# Design review: an antibody Fv against a Blastopirellula DUF4180 domain-containing protein

Target, possibly a single domain of this protein: MDIRFEFELEEQLLVATTSGGWKSSQDSGLGFNKIREVAQRHQRERVLWLDDATGRPISVLQSHITGEAAADAFRGVAVVYVPRYEMTPQVRQRLDFLEAVAKNRGLRGQICLEEESARQWLRTLPCSYFALCDW

Starting Fv: VH: QVQLVESGAEVKKPGSSVKVSCKASGGTFSDDAISWVRQAPGRGLEWMGRFIGRNGKTNYAQNFPGRVTITADKSTSTVYMELRSLTSDDTAVYYCARLEVFKATLVWGQGTMVTVSS VL: AIRMTQSPSTLSASVGDRVTITCRASQTIDDRLAWYQQKPGKAPKLLIYDASLLESGVPSRFSGSGSGTEFTLTISSLQPDDFATYYCQQGYYPMPFTFGQGTRLEIK

The two are predicted to dock like this:
Amino acid sequence: MDIRFEFELEEQLLVATTSGGWKSSQDSGLGFNKIREVAQRHQRERVLWLDDATGRPISVLQSHITGEAAADAFRGVAVVYVPRYEMTPQVRQRLDFLEAVAKNRGLRGQICLEEESARQWLRTLPCSYFALCDW
Amino acid sequence: QVQLVESGAEVKKPGSSVKVSCKASGGTFSDDAISWVRQAPGRGLEWMGRFIGRNGKTNYAQNFPGRVTITADKSTSTVYMELRSLTSDDTAVYYCARLEVFKATLVWGQGTMVTVSS
Amino acid sequence: AIRMTQSPSTLSASVGDRVTITCRASQTIDDRLAWYQQKPGKAPKLLIYDASLLESGVPSRFSGSGSGTEFTLTISSLQPDDFATYYCQQGYYPMPFTFGQGTRLEIK
């Protein structure tokens, strides 16, 4: 795997930053599971994923498989993905399809182009989504 | 897997206090949330309160107004529950339980029997 | 707080029977419901979370269904080890978690 992970713990949030290169759809699944494992260990139900890594173009079939894997891995987690790499219209179209597949499978998540927008979306989620809702 | 080990059974007089401990065995709990749930003999389960390791906050059920204090010692991975002004209605098994946040479920300790009698 | 009501309070059944226990929430909890089994002198043991997901190591004769306000736990073919008290727990509303009053499953 040629993906590097950096994690920062905020009070309610895990910030994950990935760099390097996404080489295959198998790398995506291992990445999801790594981020989930860290979130679980530190009881963070919210994940901000900042992706600086480069990727290969993925097929429609691979987008479907990847979307399902994301939904399964992040069950119980609200996640926002922020691609920080330069994006072609084709890559954007594949990400949009992946997002739709994941949401249809129950993922509480979104793709945002900017970190502050992602943080804002996570802040607007109902408290009832979270076991550790502060009351 | 991390296990929760509670302190031993106690017999108390009405009007006194009890302090039950709950130690995480085999690991750390620096970010864990620990709840206290009691069960009177032949009765159901009653959530009392929790300690959130992530931020040090506590929350209490409204059914125990001013009688419960939950504290923690992170250096020993131990959470304490103190119940004051005991009556015979407080005779119960007191469980500590770790929150499994993604499932919204509890992983239970073995329980501590507290008997309140004159 | 969200009130959880189980029925029946006591259920008598024989080995091999199919049994169903119900749990009703005072408001919607989506699918955030857990089922626990408790035997005398022991702590509750998780059977099912998120209404229908079986905990690792739990026999497949246990199943759960429901969403919103009504939920069921089913044991498809009762075994001797299944005679116990069963509790539902909501995990939807911000704490505190609340529990049903329990269903005691007895041998007939």

All structures and binding outcomes here are computed predictions, untested by experiment.

## Round 1: H:D32N + H:F102W

H:Asp32 grazes the target's Gln43, while H:Phe102 in CDR-H3 rests against Arg36, Ala39, Gln40 and Val77. (H: and L: mark the antibody's heavy and light chains, target residues have no prefix, and each chain is numbered sequentially.)

Predicted affinity increases, and this variant becomes the baseline. H:Trp102 keeps those neighbours and hydrogen-bonds to the Arg44 backbone, while H:Asn32 stays peripheral. The indole NH, a donor phenylalanine lacks, may help, but the two edits' effects cannot be separated.

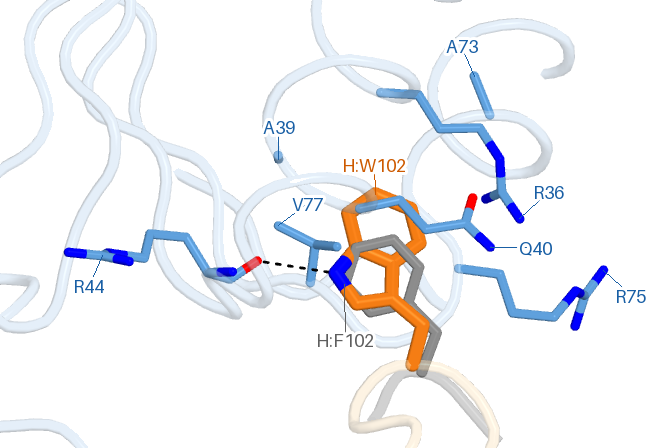
H:F102W (old side chain gray, new orange) with the target's Arg36, Ala39, Gln40, Arg44 and Val77 in blue. Only one of the repeated predictions is pictured each time, with dashes for its possible hydrogen bonds; the text follows the consensus of the predictions, so the two can differ.

## Round 2: H:D31T + H:N32Y

In CDR-H1, H:Asp31 hydrogen-bonds to His42 and forms a salt bridge with Arg44, and H:Asn32 brushes Gln43. The variant is expected to be a much weaker binder and is dropped. H:Thr31 touches His42 and Gln43 without either polar bond, and H:Tyr32 finds no lasting partner. Losing the carboxylate probably contributes.

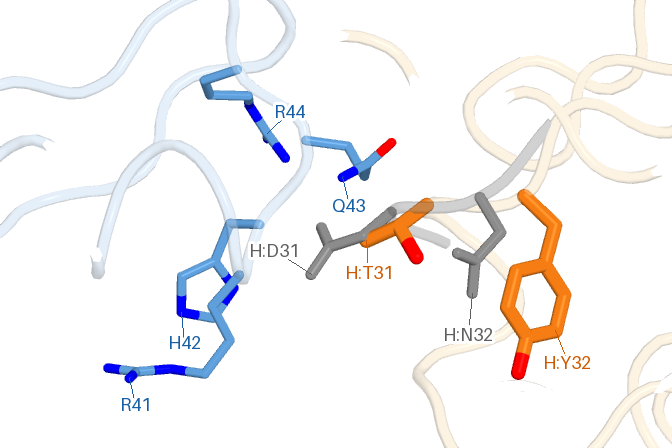
H:D31T + H:N32Y beside Arg41, His42, Gln43 and Arg44.

## Round 3: H:L99W

H:Leu99 in CDR-H3 lies against Ala131 and Leu132. Predicted affinity falls sharply, so leucine stays. The variant cannot be placed reliably on the target, perhaps because an indole is too large for this hydrophobic contact.

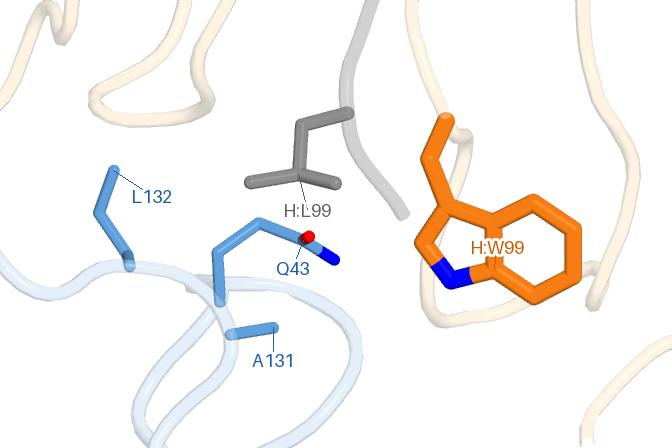
H:L99W laid onto the baseline pose, with Gln43, Ala131 and Leu132.

## Round 4: L:Y93W

L:Tyr93 in CDR-L3 leans on Trp135, the target's last residue. Predicted affinity is essentially unchanged, and the baseline stands. L:Trp93 meets the same partner, so the larger ring appears to add little.

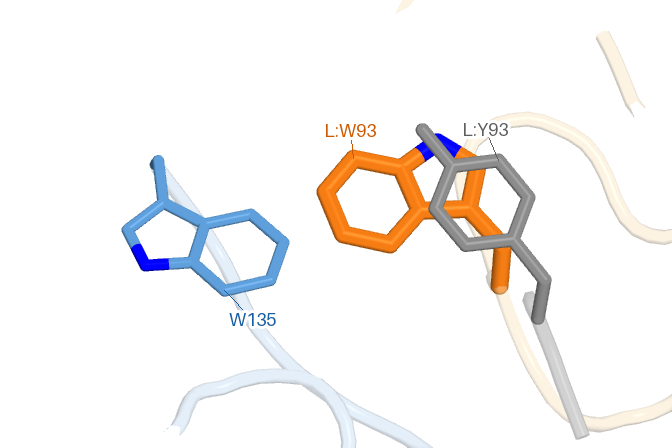
L:Y93W next to Trp135.

## Round 5: H:D31L + L:L53E

H:Asp31 bonds to His42 and Arg44, while L:Leu53 in CDR-L2 contacts Arg75. A large decrease in predicted affinity rules out the pair. H:Leu31 still touches His42 but can form neither polar bond, and L:Glu53 fails to engage Arg75 despite its opposite charge. Either loss could matter.

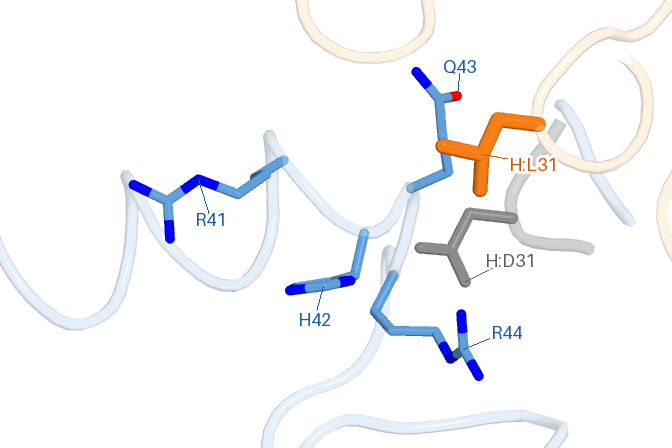
H:D31L with Arg41, His42, Gln43 and Arg44.

## Round 6: H:A33W + H:R98Y

H:Ala33 in CDR-H1 sits against Leu132, and H:Arg98 in CDR-H3 just reaches Gln43. Modelled binding is far weaker, and neither edit is kept. No dependable pose emerges. Crowding by tryptophan in an alanine's space is plausible, though replacing the arginine could also disturb CDR-H3.

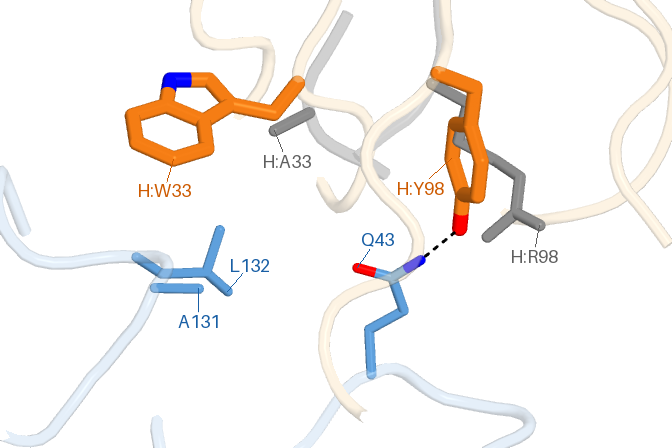
H:A33W + H:R98Y near Gln43, Ala131 and Leu132.

## Round 7: H:V101E

H:Val101 in CDR-H3 nestles among Gln43, Glu45 and Leu132, its backbone hydrogen-bonded to Gln43. Predicted affinity decreases steeply, so valine remains. H:Glu101 retains these contacts but brings a negative charge close to Glu45, and neighbouring H:Trp102 loses its Arg44 bond and Val77 contact. Repulsion probably unsettles the loop.

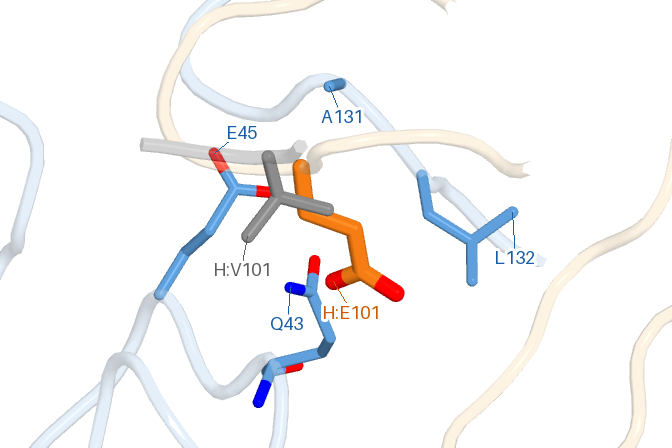
H:V101E among Gln43, Glu45, Ala131 and Leu132.

## Round 8: H:D31N + H:R54Y

H:Asp31 pairs with His42 and Arg44. H:Arg54 in CDR-H2 touches Glu11 and Leu132, bonds to the Leu132 backbone and lies near the like-charged Arg46. The result is expected to be a weaker binder and is set aside. H:Tyr54 gains a hydrogen bond to Gln12, while H:Asn31 keeps the His42 bond but loses the salt bridge. The missing charge at H:31 is a likely contributor.

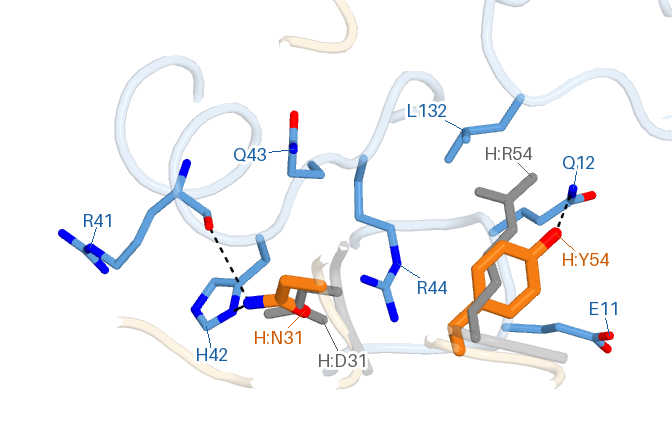
H:D31N + H:R54Y with Glu11, Gln12, His42, Arg44 and Leu132.

## Round 9: H:T28A

H:Thr28 in CDR-H1 only skims His42. Predicted affinity holds level, leaving the baseline in place. H:Ala28 makes no persistent contact, suggesting that this edge position contributes little.

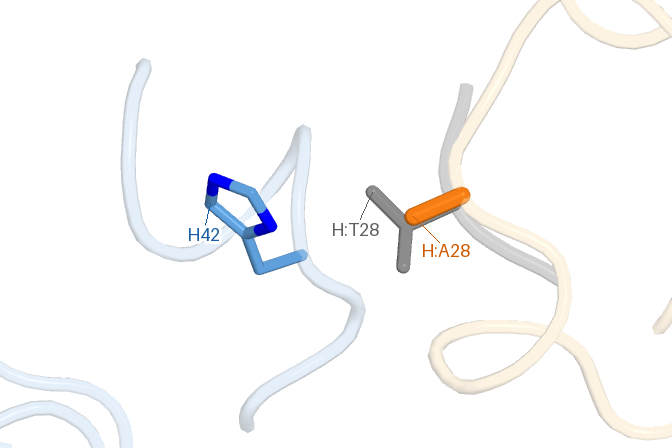
H:T28A near His42.

## Round 10: H:N55H + H:V101H

H:Asn55 in CDR-H2 hydrogen-bonds to Asp134, and H:Val101 fits between Gln43, Glu45 and Leu132. The pair is discarded after a large drop in predicted affinity. Its placement is too uncertain to assign contacts. Histidine may fit the valine site poorly, disrupt the Asp134 bond, or both.

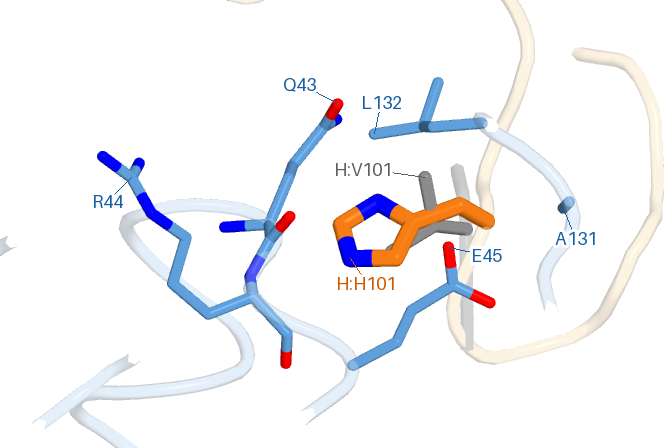
H:V101H with Gln43, Arg44, Glu45 and Leu132.

## Round 11: L:Y93G

This edit removes the L:Tyr93 ring that rests on Trp135. Predicted affinity increases, and the edit joins the baseline. L:Gly93 lightly touches Cys127, Ser128, Phe130 and Ala131. Around it, L:Tyr92 gains contact with Ser128, L:Pro94 trades Ala131 for Cys127, and L:Phe97 leaves Ala131. Glycine's flexibility may let CDR-L3 settle differently, in a way neither aromatic residue allows.

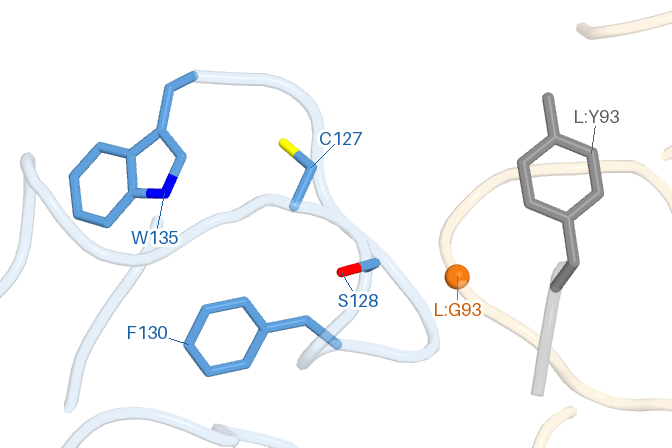
L:Y93G with Cys127, Ser128, Phe130 and Trp135.

## Round 12: H:T28N + H:D31E

H:Thr28 is at the fringe of His42, while H:Asp31 bonds to both His42 and Arg44. Predicted affinity decreases, so the baseline is retained. H:Asn28 has no stable partner, and H:Glu31 keeps the salt bridge but not the His42 hydrogen bond. Since H:28 tolerates alanine, glutamate's extra length is the likelier cause.

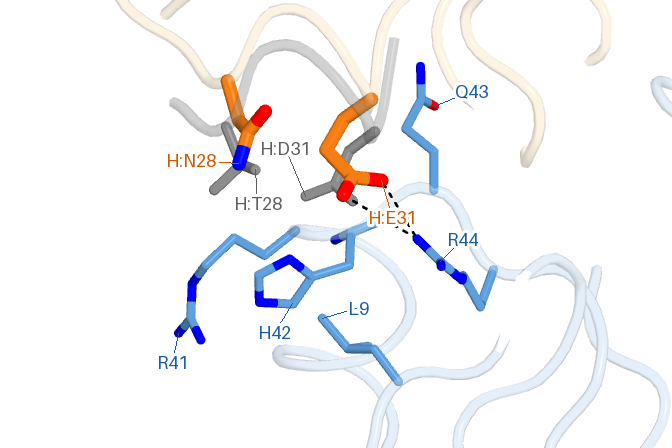
H:T28N + H:D31E with Leu9, His42, Gln43 and Arg44.

## Round 13: H:D31E + H:V101A

H:Asp31, the partner of His42 and Arg44, now changes alongside H:Val101, which contacts Gln43, Glu45 and Leu132. This variant is expected to bind more weakly and is not adopted. H:Glu31 preserves both polar bonds this time. H:Ala101 keeps its backbone bond but loses the packing against Gln43 and Leu132, so an underfilled site may be partly responsible.

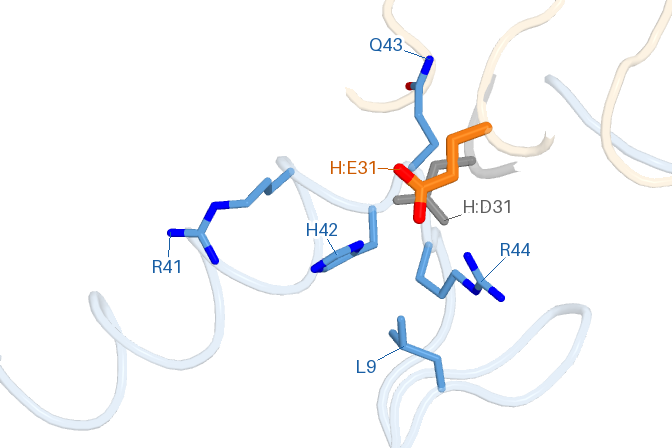
H:D31E beside Leu9, Arg41, His42, Gln43 and Arg44.

## Round 14: H:R54G + L:Y92R

In this baseline, H:Arg54 hydrogen-bonds to Glu11, Gln12 and Leu132 and forms a salt bridge with Asp134, but lies close to Arg44 and Arg46. L:Tyr92 in CDR-L3 touches Ser128. Predicted affinity barely moves, and the baseline stays. H:Gly54 gives up the arginine's contacts, while L:Arg92 adds a hydrogen bond to Ser128. That bond, or relief from charge repulsion, may offset the losses.

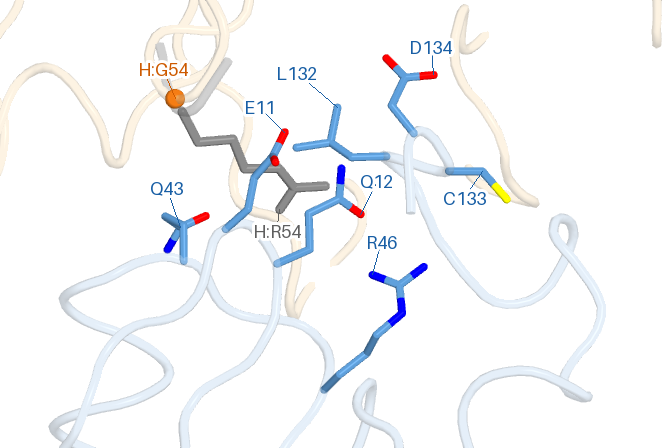
H:R54G with Glu11, Gln12, Arg46, Leu132 and Asp134.

## Round 15: H:W102I + L:G93Y

H:Trp102 covers Arg36, Ala39, Gln40 and Val77 and bonds to the Arg44 backbone, while L:Gly93 brushes Cys127, Ser128, Phe130 and Ala131. The variant is expected to be a stronger binder and becomes the baseline.

H:Ile102 loses the hydrogen bond but keeps the other neighbours and adds Gly76, and L:Tyr93 returns to Trp135. This design differs from the round 1 baseline only at H:102, so the successive gains favor isoleucine over tryptophan, probably through better shape fit. They do not show that restoring tyrosine helps.

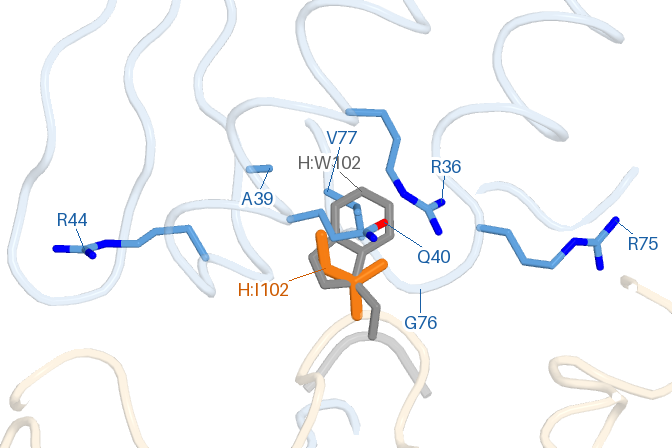
H:W102I among Arg36, Ala39, Gln40, Arg44, Gly76 and Val77.

## Round 16: H:R50I + L:Y92V

H:Arg50 in CDR-H2 hydrogen-bonds to the backbone of Ala131 and Cys133, and L:Tyr92 now only grazes Ser128. Modelled binding is about the same, and the edits are not carried forward. H:Ile50 loses those bonds but meets Trp135, nearby H:Ile52 gains Leu132 and Trp135, and L:Val92 rests on Ser128. Hydrophobic contact may compensate for the polar bonds.

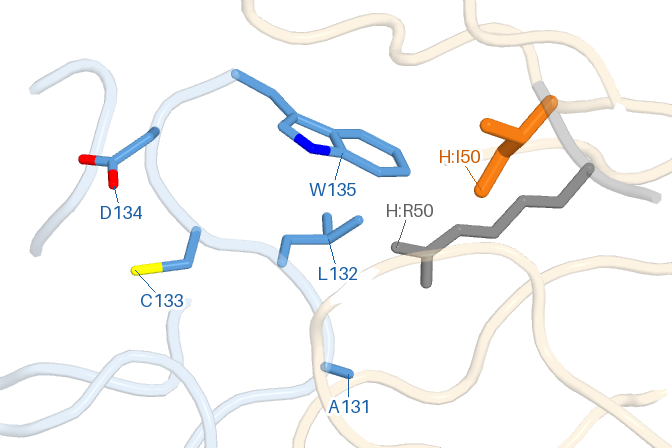
H:R50I along the stretch from Ala131 to Trp135.

## Round 17: H:K103G + L:Y49T

H:Lys103 in CDR-H3 makes glancing contact with Arg36 and Gln40, and framework residue L:Tyr49 has no regular target partner. Predicted affinity decreases greatly, so the baseline holds. Neither new residue engages the target, the pose shifts, and H:Ile102 loses Arg36 and Gly76. The edited residues' own contacts do not explain so large a loss; one or both may support the shape of CDR-H3.

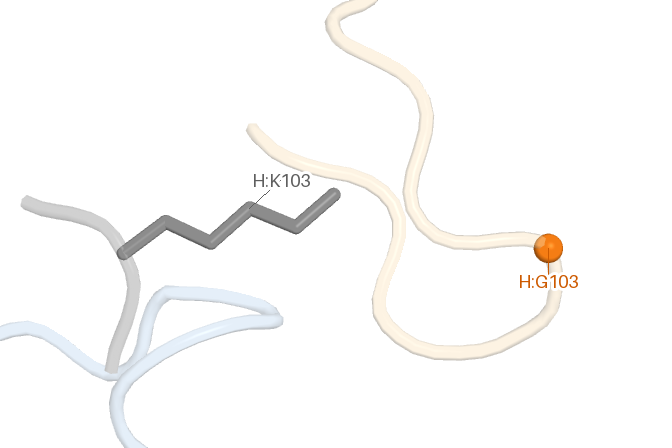
H:K103G with the baseline laid onto the variant's pose and no target residue close enough to draw.

## Final design: H:D32N + H:F102I

The round 15 design is the best overall and is expected to be a much stronger binder than the starting Fv.

Final sequence: VH: QVQLVESGAEVKKPGSSVKVSCKASGGTFSDNAISWVRQAPGRGLEWMGRFIGRNGKTNYAQNFPGRVTITADKSTSTVYMELRSLTSDDTAVYYCARLEVIKATLVWGQGTMVTVSS VL: AIRMTQSPSTLSASVGDRVTITCRASQTIDDRLAWYQQKPGKAPKLLIYDASLLESGVPSRFSGSGSGTEFTLTISSLQPDDFATYYCQQGYYPMPFTFGQGTRLEIK

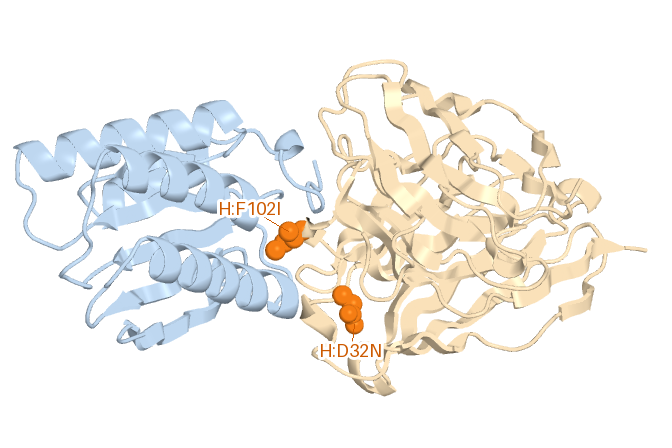
The final complex, with the target pale blue, the binder pale orange and side chains that differ from the start as orange spheres.

## What this target wants from a binder

The predictions favor medium-sized aliphatic side chains in CDR-H3: H:Leu99 against Ala131 and Leu132, H:Val101 between Gln43, Glu45 and Leu132, and H:Ile102 between the Arg36 helix and the Gly76 loop. Backbone hydrogen bonds to Gln43 accompany this packing. They also favor aspartate at H:31, facing Arg44. Every variant replacing it fares worse, although each carries a second edit.

Around the target's C-terminal tail, H:Arg50 bonds to the backbone, H:Asn55 and H:Lys57 engage Asp134, and L:Tyr93 and L:Met95 contact Trp135. This region looks more forgiving, with some replacements tolerated at H:50, H:54, L:92 and L:93.

The clearest things to avoid are tryptophan at H:99 and a negative charge at H:101. Paired edits also argue against bulk at H:33, resizing H:Val101, and trimming H:Lys103 and L:Tyr49 together merely because they make little contact with the target.